Scientist: The target is a DUF1797 domain-containing protein from Bacillaceae: MSLDHIKNMLKTMMFYGNSQITQTVSKNQKTILSVSYKKENNMFEITYLEPAAIETHSDVDSTALAIEEAIHSHVKTPS

The starting antibody Fv, numbered sequentially along each chain: VH: EVQLVESGGGLVQPGGSLRLSCAASGFTFSDYDMSWVRQAPGKGLEWVSLISDYDFIFYADSVKGRFIISRDNSKNTLYLQMNSLRAEDTAVYYCARNLDGYYSGVWGQGTTVTVSS VL: DIQLTQSPSFLSASVGDRVTITCRASQGVENYFAWYQQKPGKAPKLLIYGVSSLQSGVPSRFSGSGSGTEFKLTISSLQPEDFATYYCQQSEFPSDITFGQGTRLEIK

Predicted starting complex, target first:
């Protein structure tokens, strides 16, 4: 999944999707994070599972980079 | 050789459910985005759903809330759970492997779903 | 929703003819645009992606062009195996993937 692919999916959540929709990012039935778009304050919210954490981002680019980083960390043998 | 083989189609009453499967072979299934595309009898193509290699999921408005796409990378299989079926869901359902840009580069031969009383 | 309208819906042509099918989008499409061929009883086959790029194994007589709201598929010298239905597709956003209604190309 490329960075452009992630950006386009996030743009869809922001522009064409319903507010408050949560997208789950997982691999091999293992959840890595979820992301939602909060229309009331125009923010993305990323909820990580391991370690548990919540981040907020105001734009597509920073959100996409955070998701890409989490995907790369998962691929590189997370403990 | 790359192959996609759909199964699980059949005749179902309105309001019923079916689960479609797509068995993939000849490529690293877990690396690819996958789609379902349908074609009603005598009609054109309609995109139904997409699941990315990291399970980013999108649906056409016509099926949102009724259909659930999923994948099992350990079985090289794509699924479409179809609930609350309607007559307008009658179609041949194709499984497709996507290129970047969501183009459908490889297609299965389809499985037929008929929703009628 | 980005709607795609193909013209003509039906085309009769002879082997050797140059054929052009036009697809018009209800909104601008940057470069996420494709063409598919479908023969009766068969699954569709990707011909052109990214407006003008040929998919592997597609003959060079097929070409794609266009920008904005108007896109064209051209077959420079029609062959017997080219008689099929052709669909355009846009995929600018993953929640809004749409196809044109199709153009049926028959032998004259």
């Amino acid at each position: 999944m490329s960075l452009d692919h992630i950006k386009n999916m996030l743009k869809t959540m922001m522009f064409y999707g319903n507010s408050q929709i949560t997208q789950t990012v997982s691999k091999n039935q293992k959840t890595i994070l979820s992301v939602s778009y909060k229309k009331e304050n125009n923010m993305f919210e990323i909820t990580y599972l391991e370690p548990a954490a919540i981040e907020t981002h105001s734009d597509v680019d920073s959100t996409a980079l955070a998701i890409e980083e989490a995907i790369h960390s998962h691929v590189k043998t997370p403990s | 050789e790359v192959q996609l083989v759909e199964s699980g189609g059949g005749l179902v009453q309105p309001g019923g459910s079916l689960r479609l499967s797509c068995a993939a072979s000849g490529f690293t299934f877990s690396d690819y985005d996958m789609s379902w595309v349908r074609q009603a009898p005598g009609k054109g193509l309609e995109w139904v759903s997409l699941i990315s290699d990291y399970d980013f999921i999108f649906y056409a408005d016509s099926v949102k809330g009724r259909f659930i796409i999923s994948r099992d990378n350990s079985k090289n299989t794509l699924y479409l759970q179809m609930n609350s079926l309607r007559a307008e869901d009658t179609a041949v359902y194709y499984c497709a492997r996507n290129l970047d840009g969501y183009y459908s580069g490889v297609w299965g031969q389809g499985t037929t779903v008929t929703v009628s009383s | 929703d980005i709607q795609l309208t193909q013209s003509p819906s039906f085309l009769s042509a002879s082997v050797g003819d140059r054929v052009t099918i036009t697809c018009r989008a209800s909104q601008g499409v940057e470069n996420y645009f494709a063409w598919y061929q479908q023969k009766p009883g068969k699954a569709p086959k990707l011909l052109i992606y990214g407006v003008s790029s040929l998919q592997s194994g597609v003959p060079s007589r097929f070409s794609g062009s266009g920008s904005g709201t108007e896109f064209k598929l051209t077959i420079s010298s029609l062959q017997p195996e080219d008689f099929a239905t052709y669909y355009c597709q846009q995929s600018e956003f993953p929640s809004d993937i749409t196809f044109g209604q199709g153009t049926r190309l028959e032998i004259k």

All structures and binding changes here are computed, with none confirmed by measurement.

The first round is F to Y at VH position 58, in CDR-H2, where the ring rests against the target's helical M9 and T12. Would it be worth keeping?

Colleague: No, predicted binding declines, and no reliable pose emerges. The added hydroxyl may be hard to accommodate against that largely nonpolar patch.

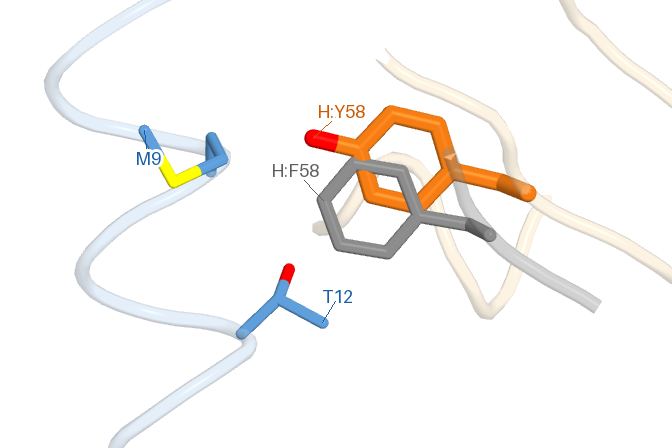
F to Y at VH position 58 beside target M9 and T12, with the old side chain gray, the new one orange and the target blue. The close-ups each come from a single predicted structure, whose polar contacts are dashed; only those that persist from model to model count as bonds in the text.

Scientist: Suppose we make three VH edits: D to A at position 53, D to Y at 55 and F to Y at 56. D53 hydrogen-bonds to target M1 and K27, D55 to S26, and F56 contacts M9 and V25. An upgrade?

Colleague: No, a predicted downgrade, with an uncertain pose. Lost hydrogen bonds or extra bulk could each be responsible.

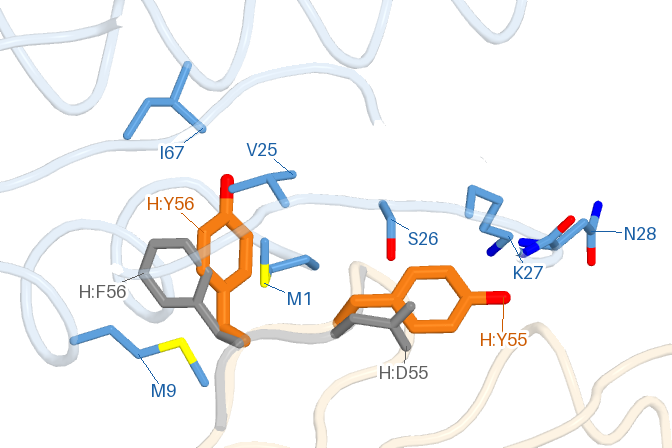
The new VH Y55 and Y56, overlaid on the earlier pose near target M9, V25 and S26.

Scientist: Next, D to N at VH position 53, I to V at VH 57, and P to I at VL 94. I57's backbone bonds to target Q23, while P94, in CDR-L3, touches M9 and T12. True or false: modelled binding weakens.

Colleague: True, and the pose is unclear. Branched isoleucine might crowd the helix, though the three edits can't be separated.

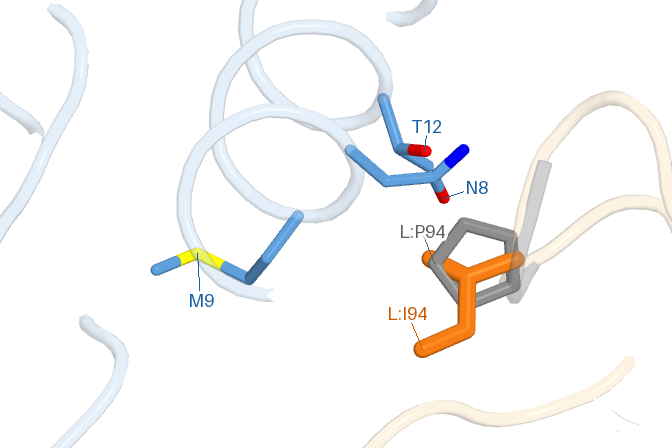
P to I at VL position 94, near target N8, M9 and T12.

Scientist: VL S95 only grazes target T12 and Y16. Is S to R at position 95 tolerated?

Colleague: No, predicted affinity is lost, along with any dependable pose. A long, charged side chain probably fits poorly so near the helix.

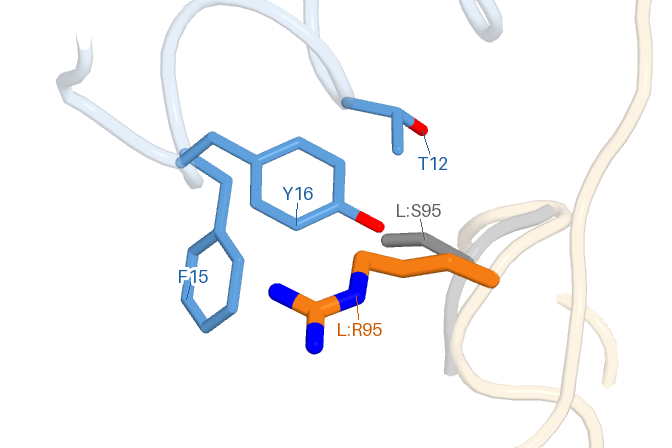
S to R at VL position 95, near target T12, F15 and Y16.

Scientist: Tell me if S to A at that same VL position 95 compromises binding.

Colleague: It doesn't; it greatly strengthens predicted binding, and this becomes the working design. A95 settles against target Y16, VL F93 gains contact with T12, and VH Y102 reaches N8 and M9. A small nonpolar methyl probably suits the aromatic ring better than a hydroxyl, letting the loop sit closer.

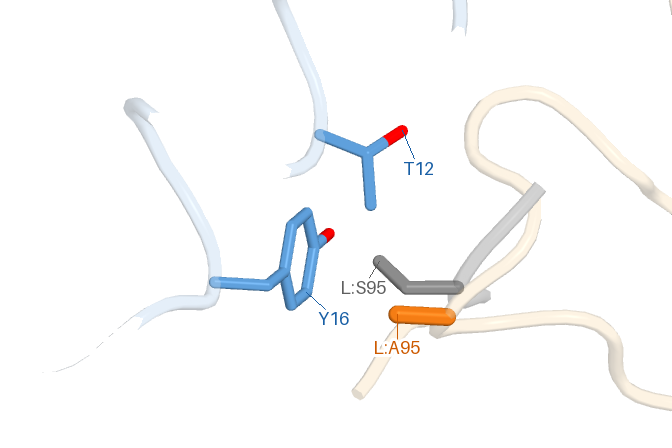
S to A at VL position 95, beside target T12 and Y16.

Scientist: Take Y to L at VH position 54, Y to I at VH 102, and P to K at VL 94. Y54 nestles among target M1, V25, K27, I32 and I71. Y102, in CDR-H3, meets H5, N8 and M9, and P94 meets M9 and T12. Is binding lost?

Colleague: Yes, predicted binding declines sharply, leaving no trustworthy pose. Leucine may underfill Y54's pocket, or lysine may put charge against M9.

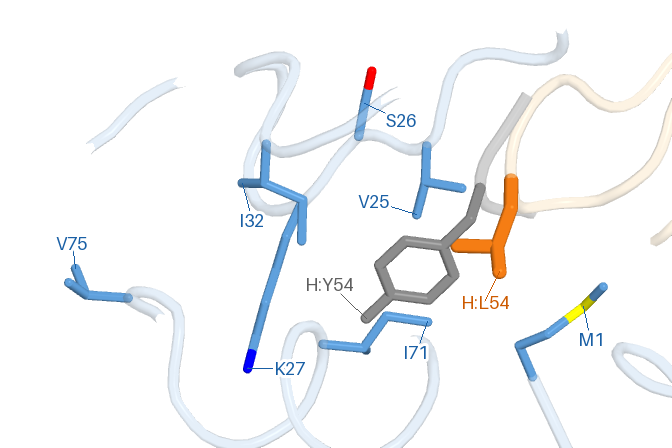
Y to L at VH position 54, among target M1, V25, K27, I32 and I71.

Scientist: Consider S to R at VH position 30, F to D at VH 58, and D to E at VL 96. S30's backbone bonds to target K27, F58 covers M9 and T12, and D96 hydrogen-bonds to Y16. Worth adopting?

Colleague: No, predicted binding falls steeply and the pose is unresolved. I suspect the carboxylate replacing a ring against methionine, but it isn't tested alone.

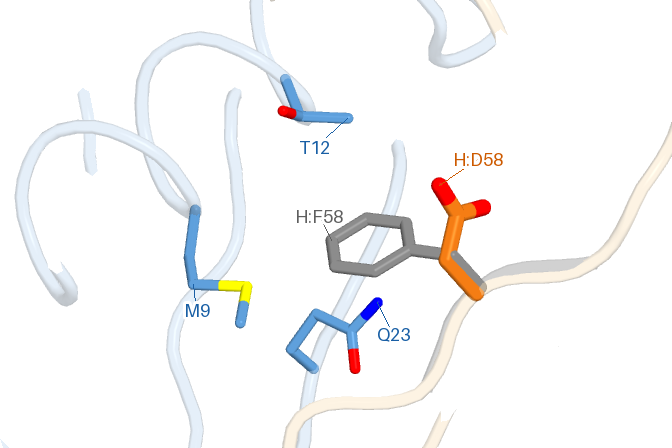
F to D at VH position 58, overlaid on the earlier pose near target M9, T12 and Q23.

Scientist: Suppose we swap Y to G at VH position 102, Q to H at VL 55, and F to Y at VL 93. Y102 contacts target H5, N8 and M9, Q55 has no lasting contact, and F93 lies against T12, F15 and Y16. An upgrade?

Colleague: Yes, a predicted upgrade, and the new working design. Neither G102 nor H55 holds the target, but Y93 lies against K11, F15 and Y16, and VL Y32 gains a hydrogen bond to N8. Removing the VH ring may let VL engage the helix differently, though no single edit can take the credit.

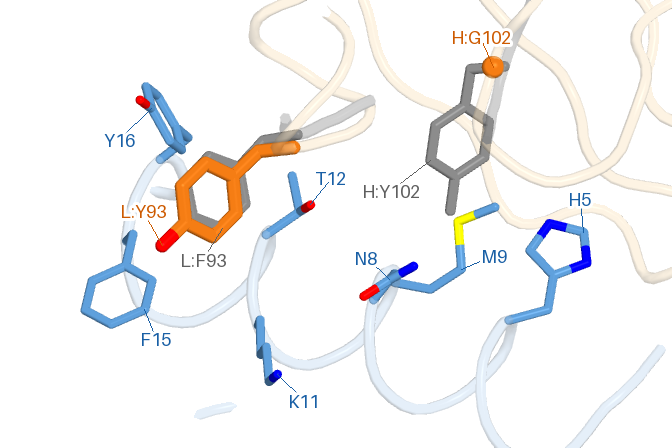
The new VL Y93 and VH G102, near target H5, N8, K11, F15 and Y16.

Scientist: Now D to T at VH position 53, A to S at VL 95, and D to G at VL 96. D53's backbone bonds to target K27, and both VL residues touch Y16. True or false: modelled binding weakens.

Colleague: True, by a lot, and no pose is convincing. This undoes the helpful alanine and removes D96's hydrogen-bonding side chain, so a weaker hold on Y16 plausibly contributes.

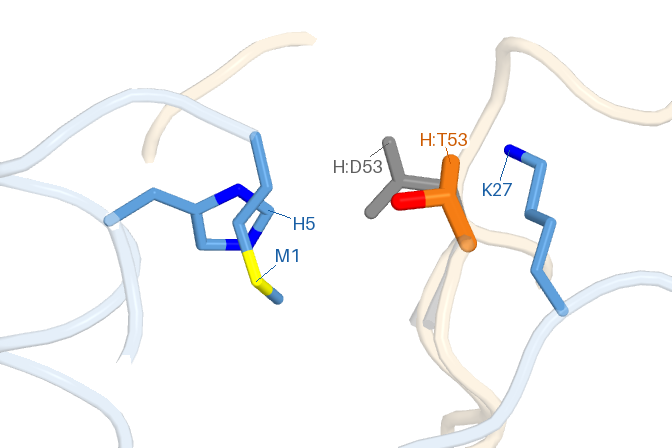
D to T at VH position 53, overlaid on the earlier pose near target M1, H5 and K27.

Scientist: VL E92, in CDR-L3, makes no persistent target contact. Is E to L at position 92 tolerated?

Colleague: Yes, with predicted affinity about unchanged, so the working design keeps E92. Leucine doesn't engage the target either, which probably explains why losing the charge matters little.

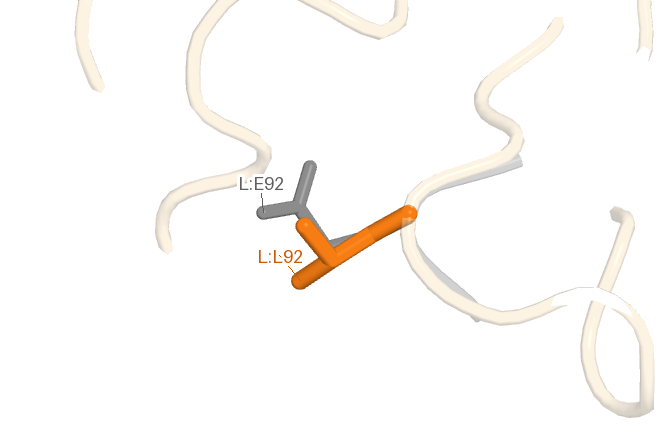
E to L at VL position 92, with no target residue near enough to draw.

Scientist: VH F58 now covers target M9, T12 and M13. Tell me if F to T at position 58 compromises binding.

Colleague: Yes, severely in the prediction, with no settled pose. Threonine is probably too small and polar to cover both methionines. Since tyrosine also fares poorly, the site seems to want a large, wholly nonpolar side chain.

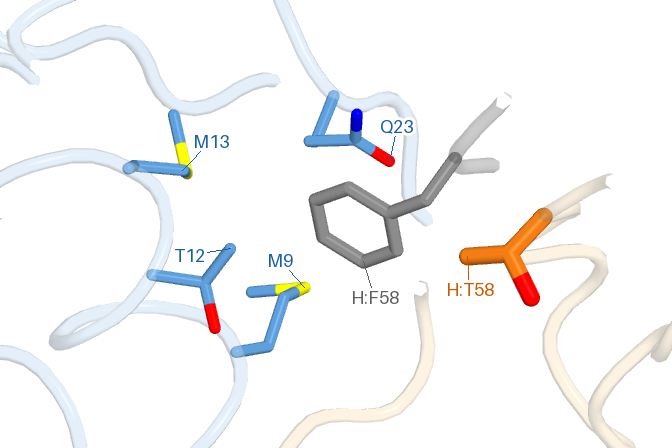
F to T at VH position 58, near target M9, T12, M13 and Q23.

Scientist: What about S to A at VH position 30, D to G at VH 55, and D to G at VL 96? These hydrogen-bond to target K27, S26 and Y16, respectively. Is binding lost?

Colleague: Yes, predicted binding drops heavily and the placement is uncertain. Two glycines remove polar side chains and may loosen both loops.

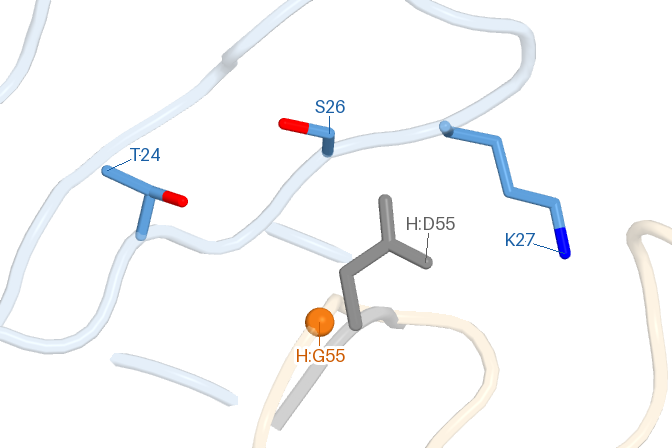
D to G at VH position 55, near target T24, S26 and K27.

Scientist: Try L to I at VH position 50, F to M at VH 56, and D to Y at VL 96. L50 just brushes target M9, F56 contacts M1, M9, Q23 and V25, and D96 bonds to Y16. Worth keeping?

Colleague: No, predicted binding declines. I50 makes no regular contact, while M56 keeps all of phenylalanine's partners. Y96 touches Y16 without the hydrogen bond, and VL P94 and A95 lose contact with T12 and Y16, respectively. The bulky tyrosine may be pushing CDR-L3 away.

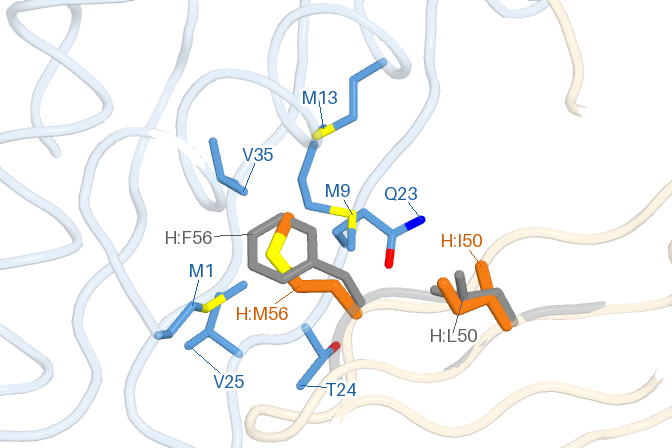
The new VH M56 and I50, near target M1, M9, Q23 and V25.

Scientist: Suppose the only edit is D to S at VH position 53, whose backbone bonds to target K27. An upgrade?

Colleague: No, a large predicted downgrade, without a reliable pose. A backbone bond doesn't explain that, since serine could make it too. Aspartate may shape CDR-H2 or offer favorable charge near K27.

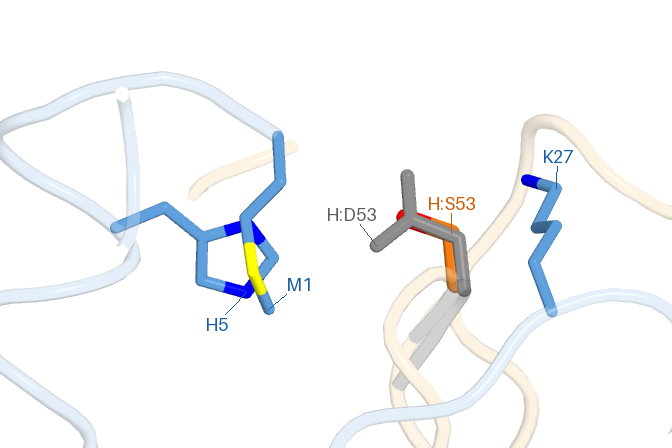
D to S at VH position 53, overlaid on the earlier pose near target M1, H5 and K27.

Scientist: Next, S to T at VH position 30, D to G at VH 55, and Y to F at VL 93. S30 and D55 bond to target K27 and S26, while Y93 contacts K11, F15 and Y16. True or false: modelled binding weakens.

Colleague: True, markedly, and the pose is in doubt. Phenylalanine served at VL 93 earlier, so I lean toward blaming the loss of D55, without proof.

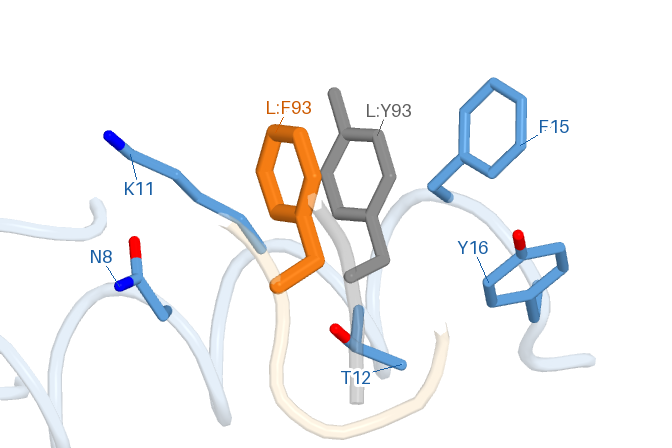
Y to F at VL position 93, near target K11, F15 and Y16.

Scientist: Take three VH edits: D to Y at position 33, Y to R at 54, and D to F at 55. D33 bonds to target H5, Y54 fills its pocket by V25 and I71, and D55 bonds to S26. Are they tolerated?

Colleague: No, much predicted affinity is lost, and no clear pose remains. Rings replace two hydrogen-bonding aspartates and a charge enters a mostly hydrophobic pocket; any of these could hurt.

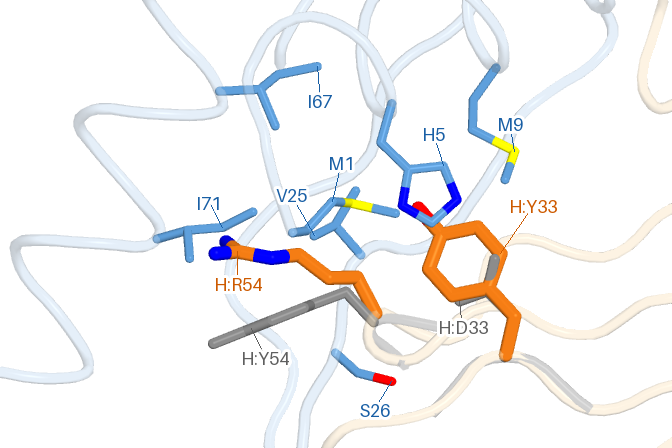
The new VH R54 and Y33, overlaid on the earlier pose near target H5, V25 and I71.

Scientist: VL P94 touches target N8, M9 and T12. Tell me if P to A at position 94 compromises binding.

Colleague: It doesn't; predicted binding strengthens, and the edit joins the working design. A94 still touches M9 and T12 and adds a backbone hydrogen bond to T12. VL E92's backbone now bonds to N8, while VL Y32 lets go of it. Alanine has the backbone NH that proline lacks and stays small, which likely explains the gain.

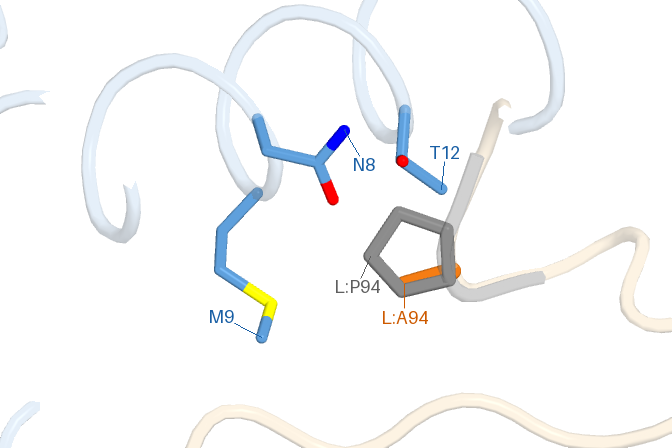
P to A at VL position 94, beside target N8, M9 and T12.

Scientist: Consider Y to F at VH position 103, E to G at VL 30, and E to L at VL 92. Only E92 has a consistent contact, its backbone bond to target N8. Is binding lost?

Colleague: No, it's gained in the prediction, and all three are carried forward. L92 keeps that bond, and the other two stay off the target, so contacts don't explain the improvement. Shedding two negative charges or subtly reshaping the loops might.

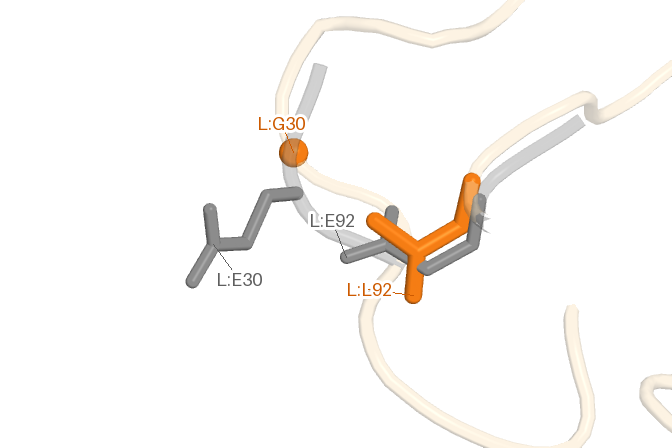
The new VL L92 and G30, with no target residue near enough to draw.

Scientist: Which design comes out best overall?

Colleague: That one, with a confidently modelled interface and far better predicted binding than the start. It carries G102 and F103 in VH, and G30, H55, L92, Y93, A94 and A95 in VL: VH: EVQLVESGGGLVQPGGSLRLSCAASGFTFSDYDMSWVRQAPGKGLEWVSLISDYDFIFYADSVKGRFIISRDNSKNTLYLQMNSLRAEDTAVYYCARNLDGGFSGVWGQGTTVTVSS VL: DIQLTQSPSFLSASVGDRVTITCRASQGVGNYFAWYQQKPGKAPKLLIYGVSSLHSGVPSRFSGSGSGTEFKLTISSLQPEDFATYYCQQSLYAADITFGQGTRLEIK

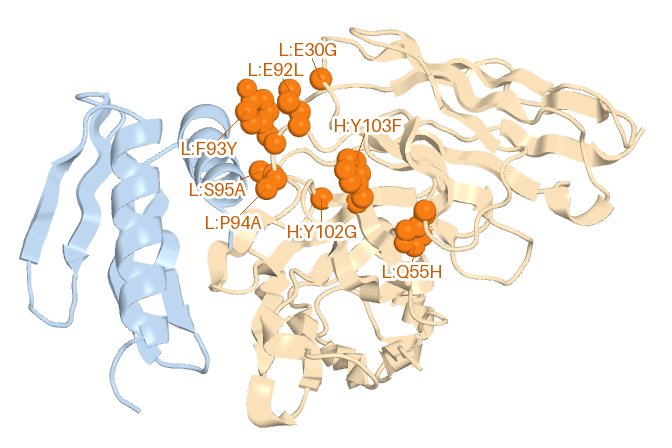
The final complex, with the target pale blue, the binder pale orange and the changed side chains as orange spheres.

Scientist: So what does this target want from a binder?

Colleague: The predictions favor a two-part grip. In VH, Y54 fills the pocket around target V25, I32 and I71, while F56 and F58 cover M9 and its neighbors. Backbone bonds from VH 54 and 57 follow the target's strand at S26 and Q23. Aspartates at VH 33, 53 and 55 supply polar contacts with H5, K27 and S26. The evidence is firmest for keeping F58 and D53, since each was replaced alone.

In VL, the predictions favor a CDR-L3 that hugs the helix: an aromatic ring at 93 against F15 and Y16, small alanines at 94 and 95, and D96 bonding to Y16. They disfavor a long, charged residue at VL 95, polar replacements for VH F58 and, less certainly, bulk at VL 94 or loss of VH D55 or VL D96.